# Substitutions in a minibinder against a NUDIX domain protein

The target was a NUDIX domain-containing protein from a Chloroflexota bacterium.

Target sequence: MAERSPAYAGIRPVALAVIRNGPRLLVREYRTARGGRFYRPLGGAIHFGERGADAVRREIREELGEAIEVVRHLGTLENIFEREGQPAHWIVLLFEAEFGERSRYDGERIQGVEGDGERIEAQWIDISQPLEGLLFPEGLLELLWAR

Starting minibinder: SEEEIARLQEQYRLALNQFLAQLKQYIAYAKQYDSLGEDDKEKKDALKRGLANLKEFMEDSARAAERALEKLRQ

Predicted starting complex, target first:
């Protein structure tokens, strides 16, 4: 017996971990198809029935092998954009979080993996200085400065 | 349909707003670059890379706005 889910508009709930070390923010670097550089905090899709705070804990565990403490919900941003001809609409919950393992704050980069096994690298960027890439989601910098 | 038109209008508005935000940041970085002397080479180089990157995103935002507008004309 086949059951077909209805098609949805592609609005996706996402949870991101905002992890700071002074003026530095932990992010991943991405490139657009044309080579544009942008950064985004780590995290991912919120699963059905999953709270956003639990989603960021799960994502950081999966990607970096680390536990985090979720300190607070910082806010929610809408991220409406087009990626390589495909429109996207994300509802982004932002959580202030901290590593339990203090040595994670000591280097410039943290090695990790995606859920598909692809290696990834997180890096600290100094958001008090001009950035070489855009920081997404749009509005994140303003939200962080309003604190 | 009316629903499709409303979605395209919103896409156009968002792309335009994104372009304007990027332009504002571009202008701010350009002013910082112009205020620095030869002794600030590392920061000037970082600003130059950021400006080039912003220009790329501004072009992408402009293309997204143009695509939405083109579809609305149809």
């Amino acid at each position: 017996m086949a059951e077909r889910s209805p098609a949805y508009a592609g609005i996706r709930p996402v949870a991101l971990a905002v992890i700071r070390n002074g003026p530095r923010l932990l992010v991943r670097e991405y490139r657009t198809a044309r080579g544009g550089r942008f950064y985004r905090p780590l995290g991912g899709a919120i699963h059905f029935g999953e709270r956003g705070a639990d989603a960021v804990r799960r994502e950081i565990r999966e990607e970096l092998g680390e536990a985090i403490e979720v300190v607070r919900h910082l806010g929610t941003l809408e991220n409406i954009f087009e990626r390589e001809g495909q429109p996207a609409h994300w509802i982004v919950l932002l959580f202030e979080a901290e590593f339990g393992e203090r040595s994670r704050y000591d280097g410039e980069r943290i090695q990790g993996v995606e859920g598909d096994g692809e290696r990834i690298e997180a890096q600290w960027i100094d958001i008090s200085q001009p950035l070489e890439g855009l920081l997404f989601p749009e509005g994140l910098l303003e939200l962080l400065w309003a604190r | 349909s009316e629903e499709e038109i409303a979605r395209l209008q919103e896409q156009y508005r968002l792309a335009l707003n994104q372009f304007l935000a990027q332009l504002k940041q571009y202008i701010a970085y350009a002013k910082q670059y112009d205020s620095l002397g030869e002794d600030d080479k590392e920061k000037k180089d970082a600003l130059k890379r950021g400006l080039a990157n912003l220009k790329e995103f501004m072009e992408d935002s402009a293309r997204a706005a143009e695509r939405a507008l083109e579809k609305l004309r149809q």

Every structure and outcome here was predicted by computer, and none was tested in the lab.

## Q18F

The starting design served as the template, a role that passed only to a mutant that outperformed it. Q18F replaced a glutamine on the binder's first helix that grazed target I80 and E138. Predicted affinity worsened sharply, and the mutant had no reliable bound structure. Such faint original contacts did not explain so large a loss, though the rigid ring may have lacked room.

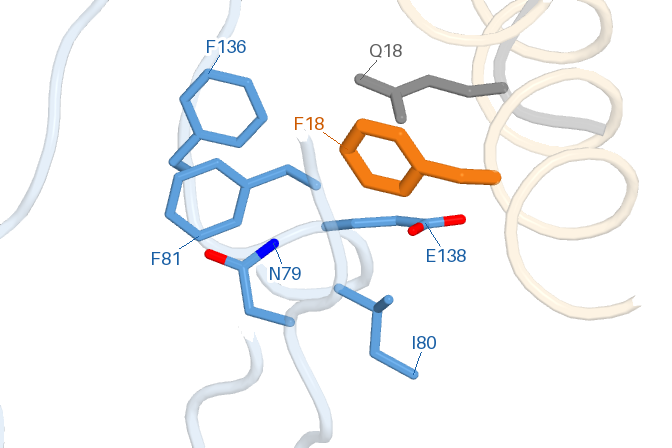
Q18F, with the old side chain in gray, the new one in orange, and target residues including I80, F81 and E138 in blue. Dashes in these pictures mark polar contacts in a single prediction; the text follows the consensus of the predictions, so the two can differ.

## Q11R and L23R

Two first-helix residues became arginine: Q11, which brushed target P87, and L23, which had no lasting target contact. With both present, modelled binding appeared essentially unaffected, and the template stayed. R11 formed a salt bridge with target E82, but exposed charge pairs often gain little over contact with water, which may be why no benefit showed.

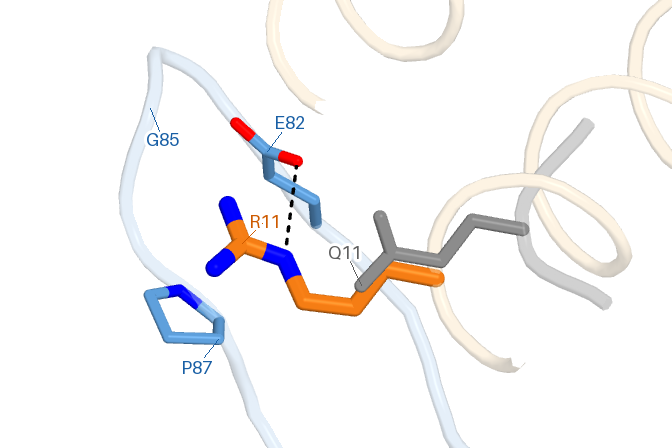
Q11R beside target E82, G85 and P87.

## R49N and N53H

On the binder's second helix, R49 had formed a salt bridge with target E132, while N53 hydrogen-bonded to the backbone of target R37 and E132. Given R49N and N53H, the mutant was expected to bind far less well than the template. It could not be placed on the target with confidence. Losing the charge, disturbing the backbone bonds, or both could have been responsible.

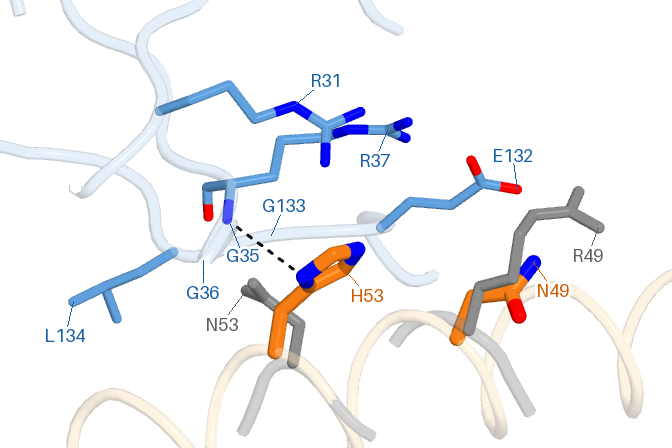
R49N and N53H near target R37, E132 and G133.

## N53Y

N53Y changed only the binder asparagine that bridged the backbones of target R37 and E132. Computed affinity fell steeply, leaving no trustworthy pose. Asparagine's compact amide can both donate and accept hydrogen bonds, and the much larger tyrosine probably could not reproduce that geometry so close to the target's main chain.

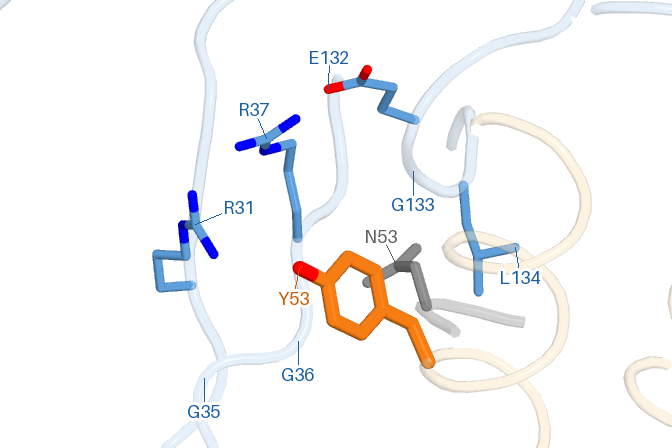
N53Y among target G36, R37, E132 and L134.

## Y29M and A64K

Binder Y29 had rested against target P130 and hydrogen-bonded to the backbone of target L131, while binder A64 only skimmed target E82. In the presence of Y29M and A64K, predicted binding appeared greatly diminished, and the binder's position became uncertain. Methionine lacks tyrosine's ring and hydroxyl, a plausible cost, but the lysine could also have contributed.

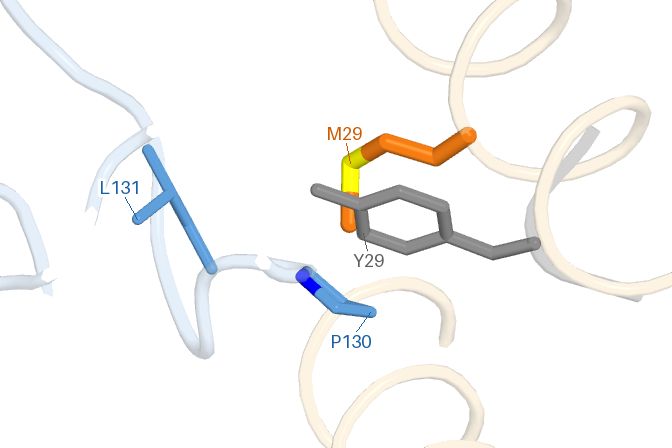
Y29M next to target P130 and L131.

## L54I and F57Y

Binder L54 had leaned on target L134, and binder F57 had nestled among target T32, G36, R37, F38, L134 and F136. With L54I and F57Y, expected binding fell far short of the template's. No convincing complex emerged. Both substitutions were chemically conservative, suggesting that this patch was sensitive to a shifted branch point, an added hydroxyl, or the two together.

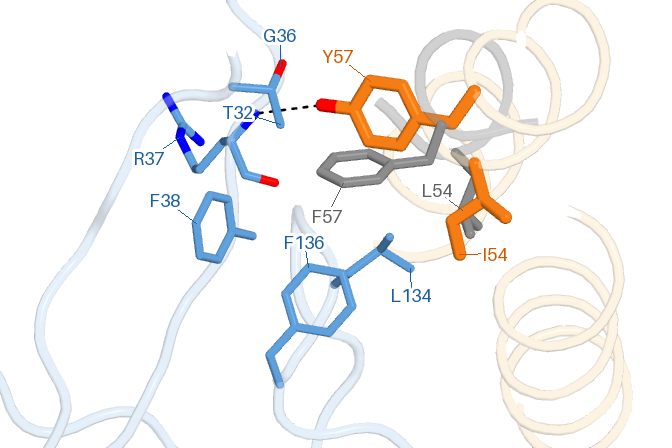
L54I and F57Y with target residues including F38, L134 and F136.

## N53M and A64K

This mutant combined N53M, at the bridge between target R37 and E132, with A64K, at the light contact with target E82. Predicted affinity dropped heavily, with no dependable structure to inspect. Methionine cannot replace the amide's hydrogen bonds, a likely factor, although A64K was never tried alone and its share remained unknown.

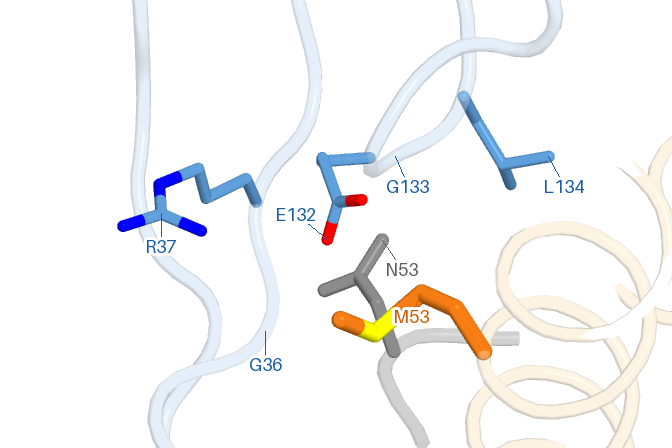
N53M near target R37, E132 and L134.

## K43E and E56Q

Binder K43 had glanced off target Q129 and P130, and binder E56 had paired with target R34 in a salt bridge. With K43E and E56Q in place, modelled binding appeared much weaker, and no clear pose was found. One substitution reversed a charge near the target loop carrying acidic E132, and the other removed a charge pair. Either might have hurt.

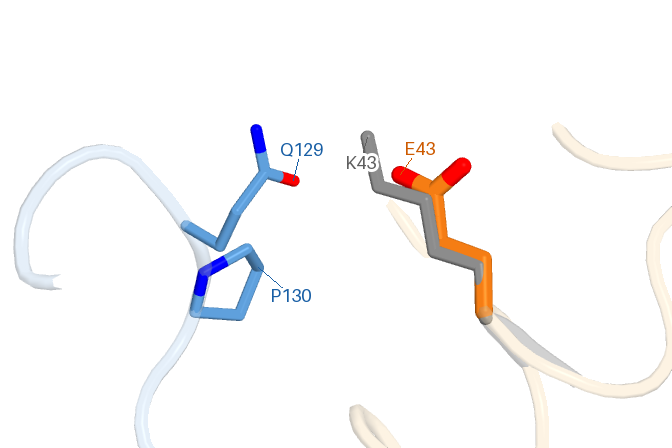
K43E beside target Q129 and P130, with the mutant laid onto the template's pose.

## A64P and R67K

A64P and R67K both faced target E82, which the binder's alanine had grazed and its arginine had held in a salt bridge. The mutant was expected to trail the template in binding by a wide margin, and its placement was unreliable. Lysine kept the positive charge, whereas proline tends to break helices, making A64P the likelier but unproven cause.

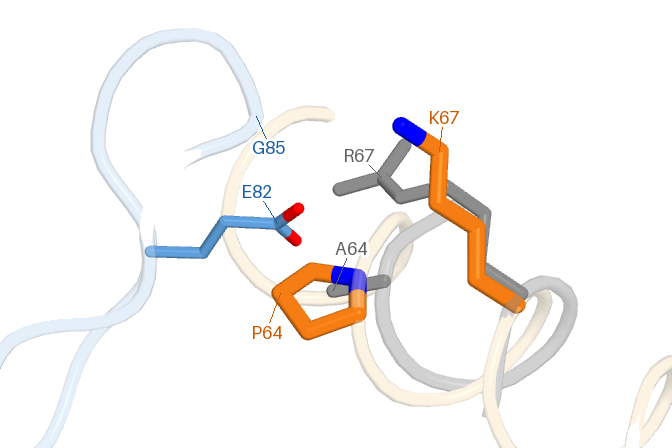
A64P and R67K near target E82 and G85, overlaid on the template's pose.

## F57N

F57N put a small polar amide in place of the binder ring seated against target F38, L134, F136 and their neighbours. Computed affinity worsened drastically. The mutant had no credible binding arrangement, probably because asparagine could neither fill the space nor match its largely nonpolar lining.

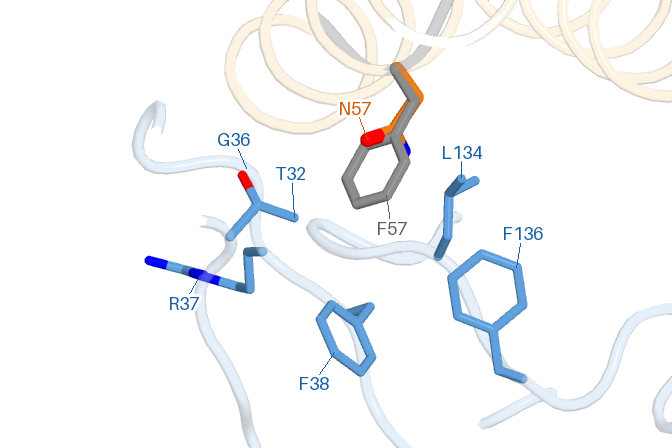
F57N among target F38, L134 and F136, superimposed on the template's pose.

## A46H

A46H enlarged a second-helix alanine that had sat against target E132. In its presence, predicted binding appeared enhanced, and this mutant became the template. H46 still lay against E132, but also hydrogen-bonded to it and to the backbone of target P130. Histidine apparently supplied the reach and polar atoms to engage a loop that a methyl group could only touch.

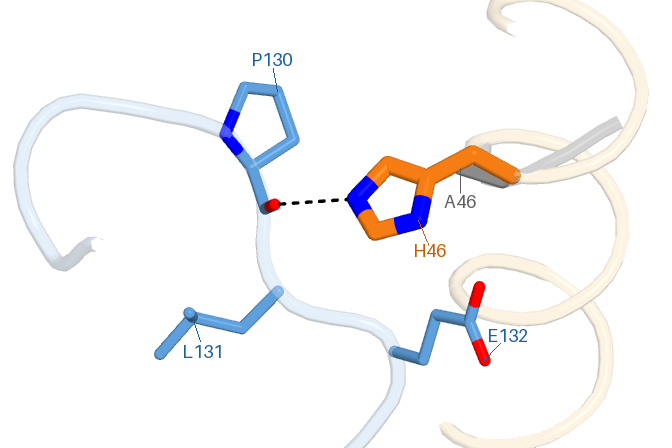
A46H alongside target P130, L131 and E132.

## F57L

On the template now carrying H46, F57L offered an aliphatic side chain to the target patch around F38, L134 and F136. The mutant was expected to bind far more weakly. L57 retained only target G36 and L134 as partners, and binder H46 lost its bond to target P130. New contacts from binder Q18 to target F81 and E82 did not compensate. Hydrophobicity alone seemed insufficient without the ring's size and flat shape.

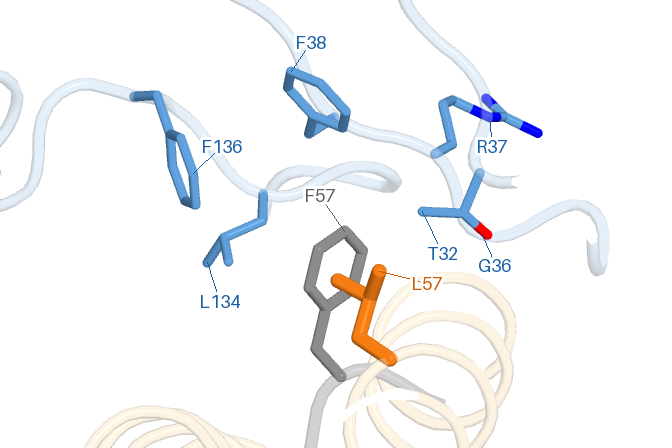
F57L with target G36, F38, L134 and F136.

## L14I

L14I rearranged the branching of a first-helix side chain that had rested on target I80. Predicted affinity was roughly maintained, so the template kept its leucine. I14 touched target F81 as well as I80, suggesting that a little extra nonpolar contact with this strand was worth little.

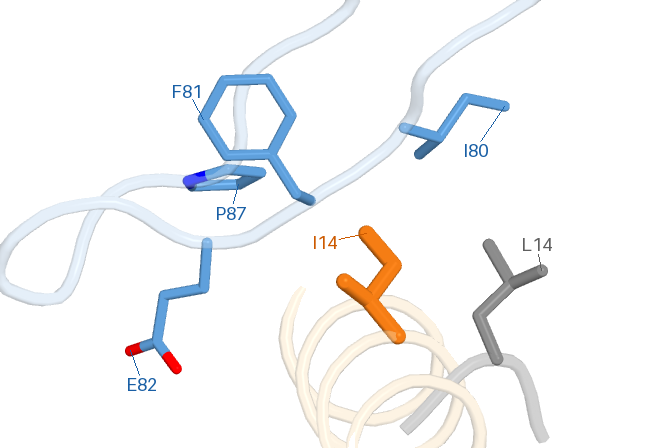
L14I beside target I80 and F81.

## L54A and R67H

Binder L54 had pressed against target L134, and binder R67 had been salt-bridged to target E82. With L54A and R67H, modelled binding appeared severely diminished. A54 hardly reached L134, and H67 had no stable partner. Other contacts shifted too: binder Q25 met target L134, while binder Y29 lost its packing against target P130. Either the missing bulk or the missing charge pair could have driven the decline.

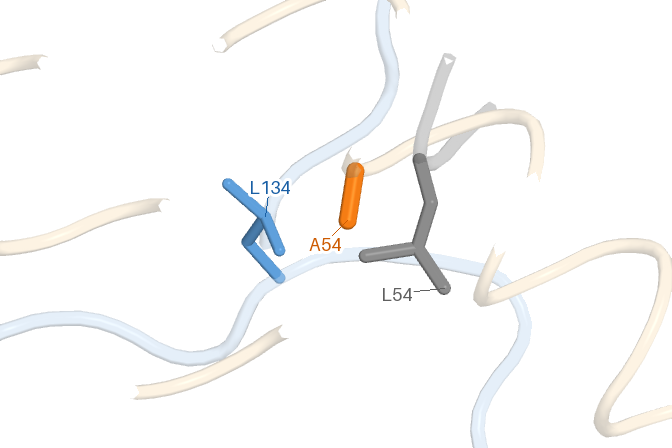
L54A opposite target L134.

## Q18F and H46D

Binder Q18 had lightly touched target I80, F81 and E138, while binder H46 hydrogen-bonded to target P130 and E132. Given Q18F and H46D, expected binding fell far below the template's, with no well-defined pose. Aspartate might have repelled E132, but Q18F had already been very damaging alone, so H46D could not be judged separately.

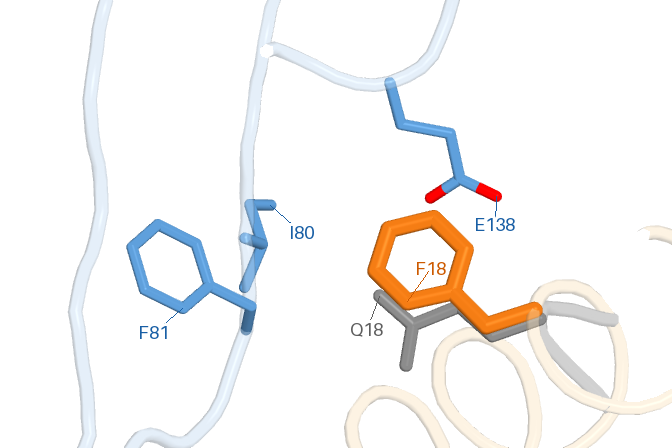
Q18F near target I80, F81 and E138, laid onto the template's pose.

## N53D and F57D

N53D and F57D placed acids at the binder's backbone bridge to target R37 and E132 and at its aromatic contact with target F38 and F136. Computed affinity plunged, and the complex could not be modelled reliably. Charged aspartate cannot donate a side-chain hydrogen bond and is costly to bury, so both positions plausibly suffered.

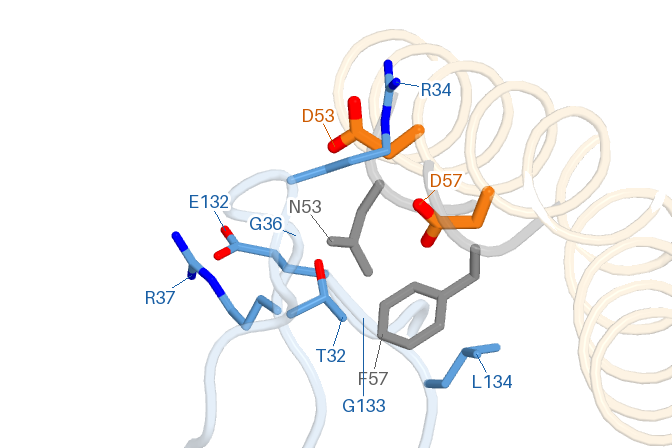
N53D and F57D among target R37, E132 and L134.

## L14S and E59K

Binder L14 had lain against target I80, and binder E59 had formed a salt bridge with target R34. In the presence of L14S and E59K, predicted binding appeared stronger, and both joined H46 in the template. S14 hydrogen-bonded to the backbone of I80, while binder E10 and Q22 gained contacts with target I80 and L134, respectively. K59 had no persistent partner, and binder E56 also lost its salt bridge to R34. A small hydroxyl reaching the strand's backbone offered a reasonable explanation, but neither substitution was tested alone.

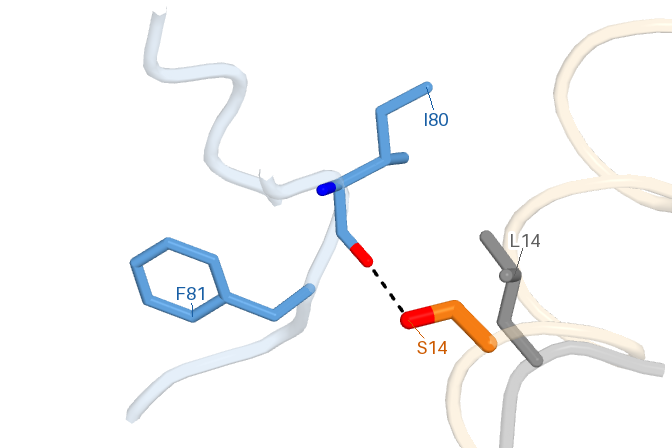
L14S next to target I80 and F81.

## A21S and D60S

Serine replaced binder A21, which had no regular target contact, and binder D60, a salt-bridge partner of target R34. The mutant was expected to bind about as well as the template and was not carried forward. S21 hydrogen-bonded to target E138, S60 lost touch with the target, and binder E56 settled against R34. The gains and losses may have cancelled, or each may have been minor.

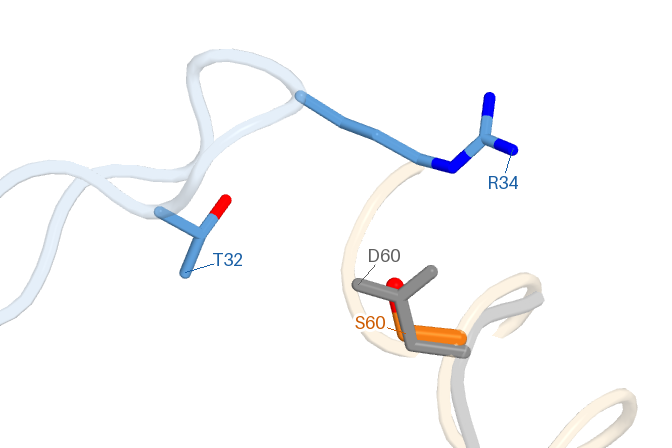
D60S near target T32 and R34.

## The final design: L14S, A46H and E59K

The best design carried L14S, A46H and E59K. It was predicted to bind far better than the starting minibinder, with a confidently modelled interface.

Final sequence: SEEEIARLQEQYRSALNQFLAQLKQYIAYAKQYDSLGEDDKEKKDHLKRGLANLKEFMKDSARAAERALEKLRQ

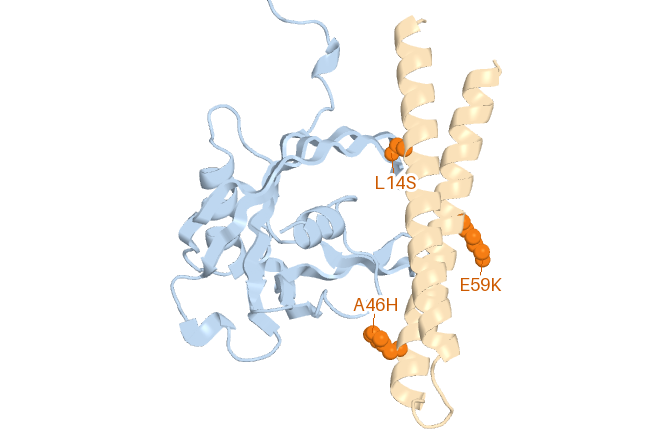
The final complex, with the target in pale blue, the binder in pale orange, and the substituted side chains S14, H46 and K59 as orange spheres.

## What this target wanted from a binder

The predictions favored phenylalanine at binder position 57, seated against target F38, L134 and F136, and asparagine at 53, bridging the backbones of target R37 and E132. Single substitutions at either position were very costly. Leucine at binder 54, against target L134, also looked worth keeping, though it was only changed in pairs.

Along the target loop from P130 to E132, the models preferred histidine to alanine at binder 46, the one gain traced to a single substitution. Binder Y29 and R49 added a backbone hydrogen bond and a salt bridge there. On the target's I80 strand, the best design used a small hydrogen-bonding serine at binder 14, introduced together with K59, and kept binder R67 opposite target E82. Some salt bridges seemed dispensable, since those from binder E56, E59 and D60 to target R34 each disappeared in a mutant that held level or improved.

The predictions argued against shrinking binder F57 or putting bulky aromatics at binder 18 or 53. On the weaker evidence of paired substitutions, they also discouraged lysine or proline at 64, acids at 53 and 57, and combining K43E with E56Q.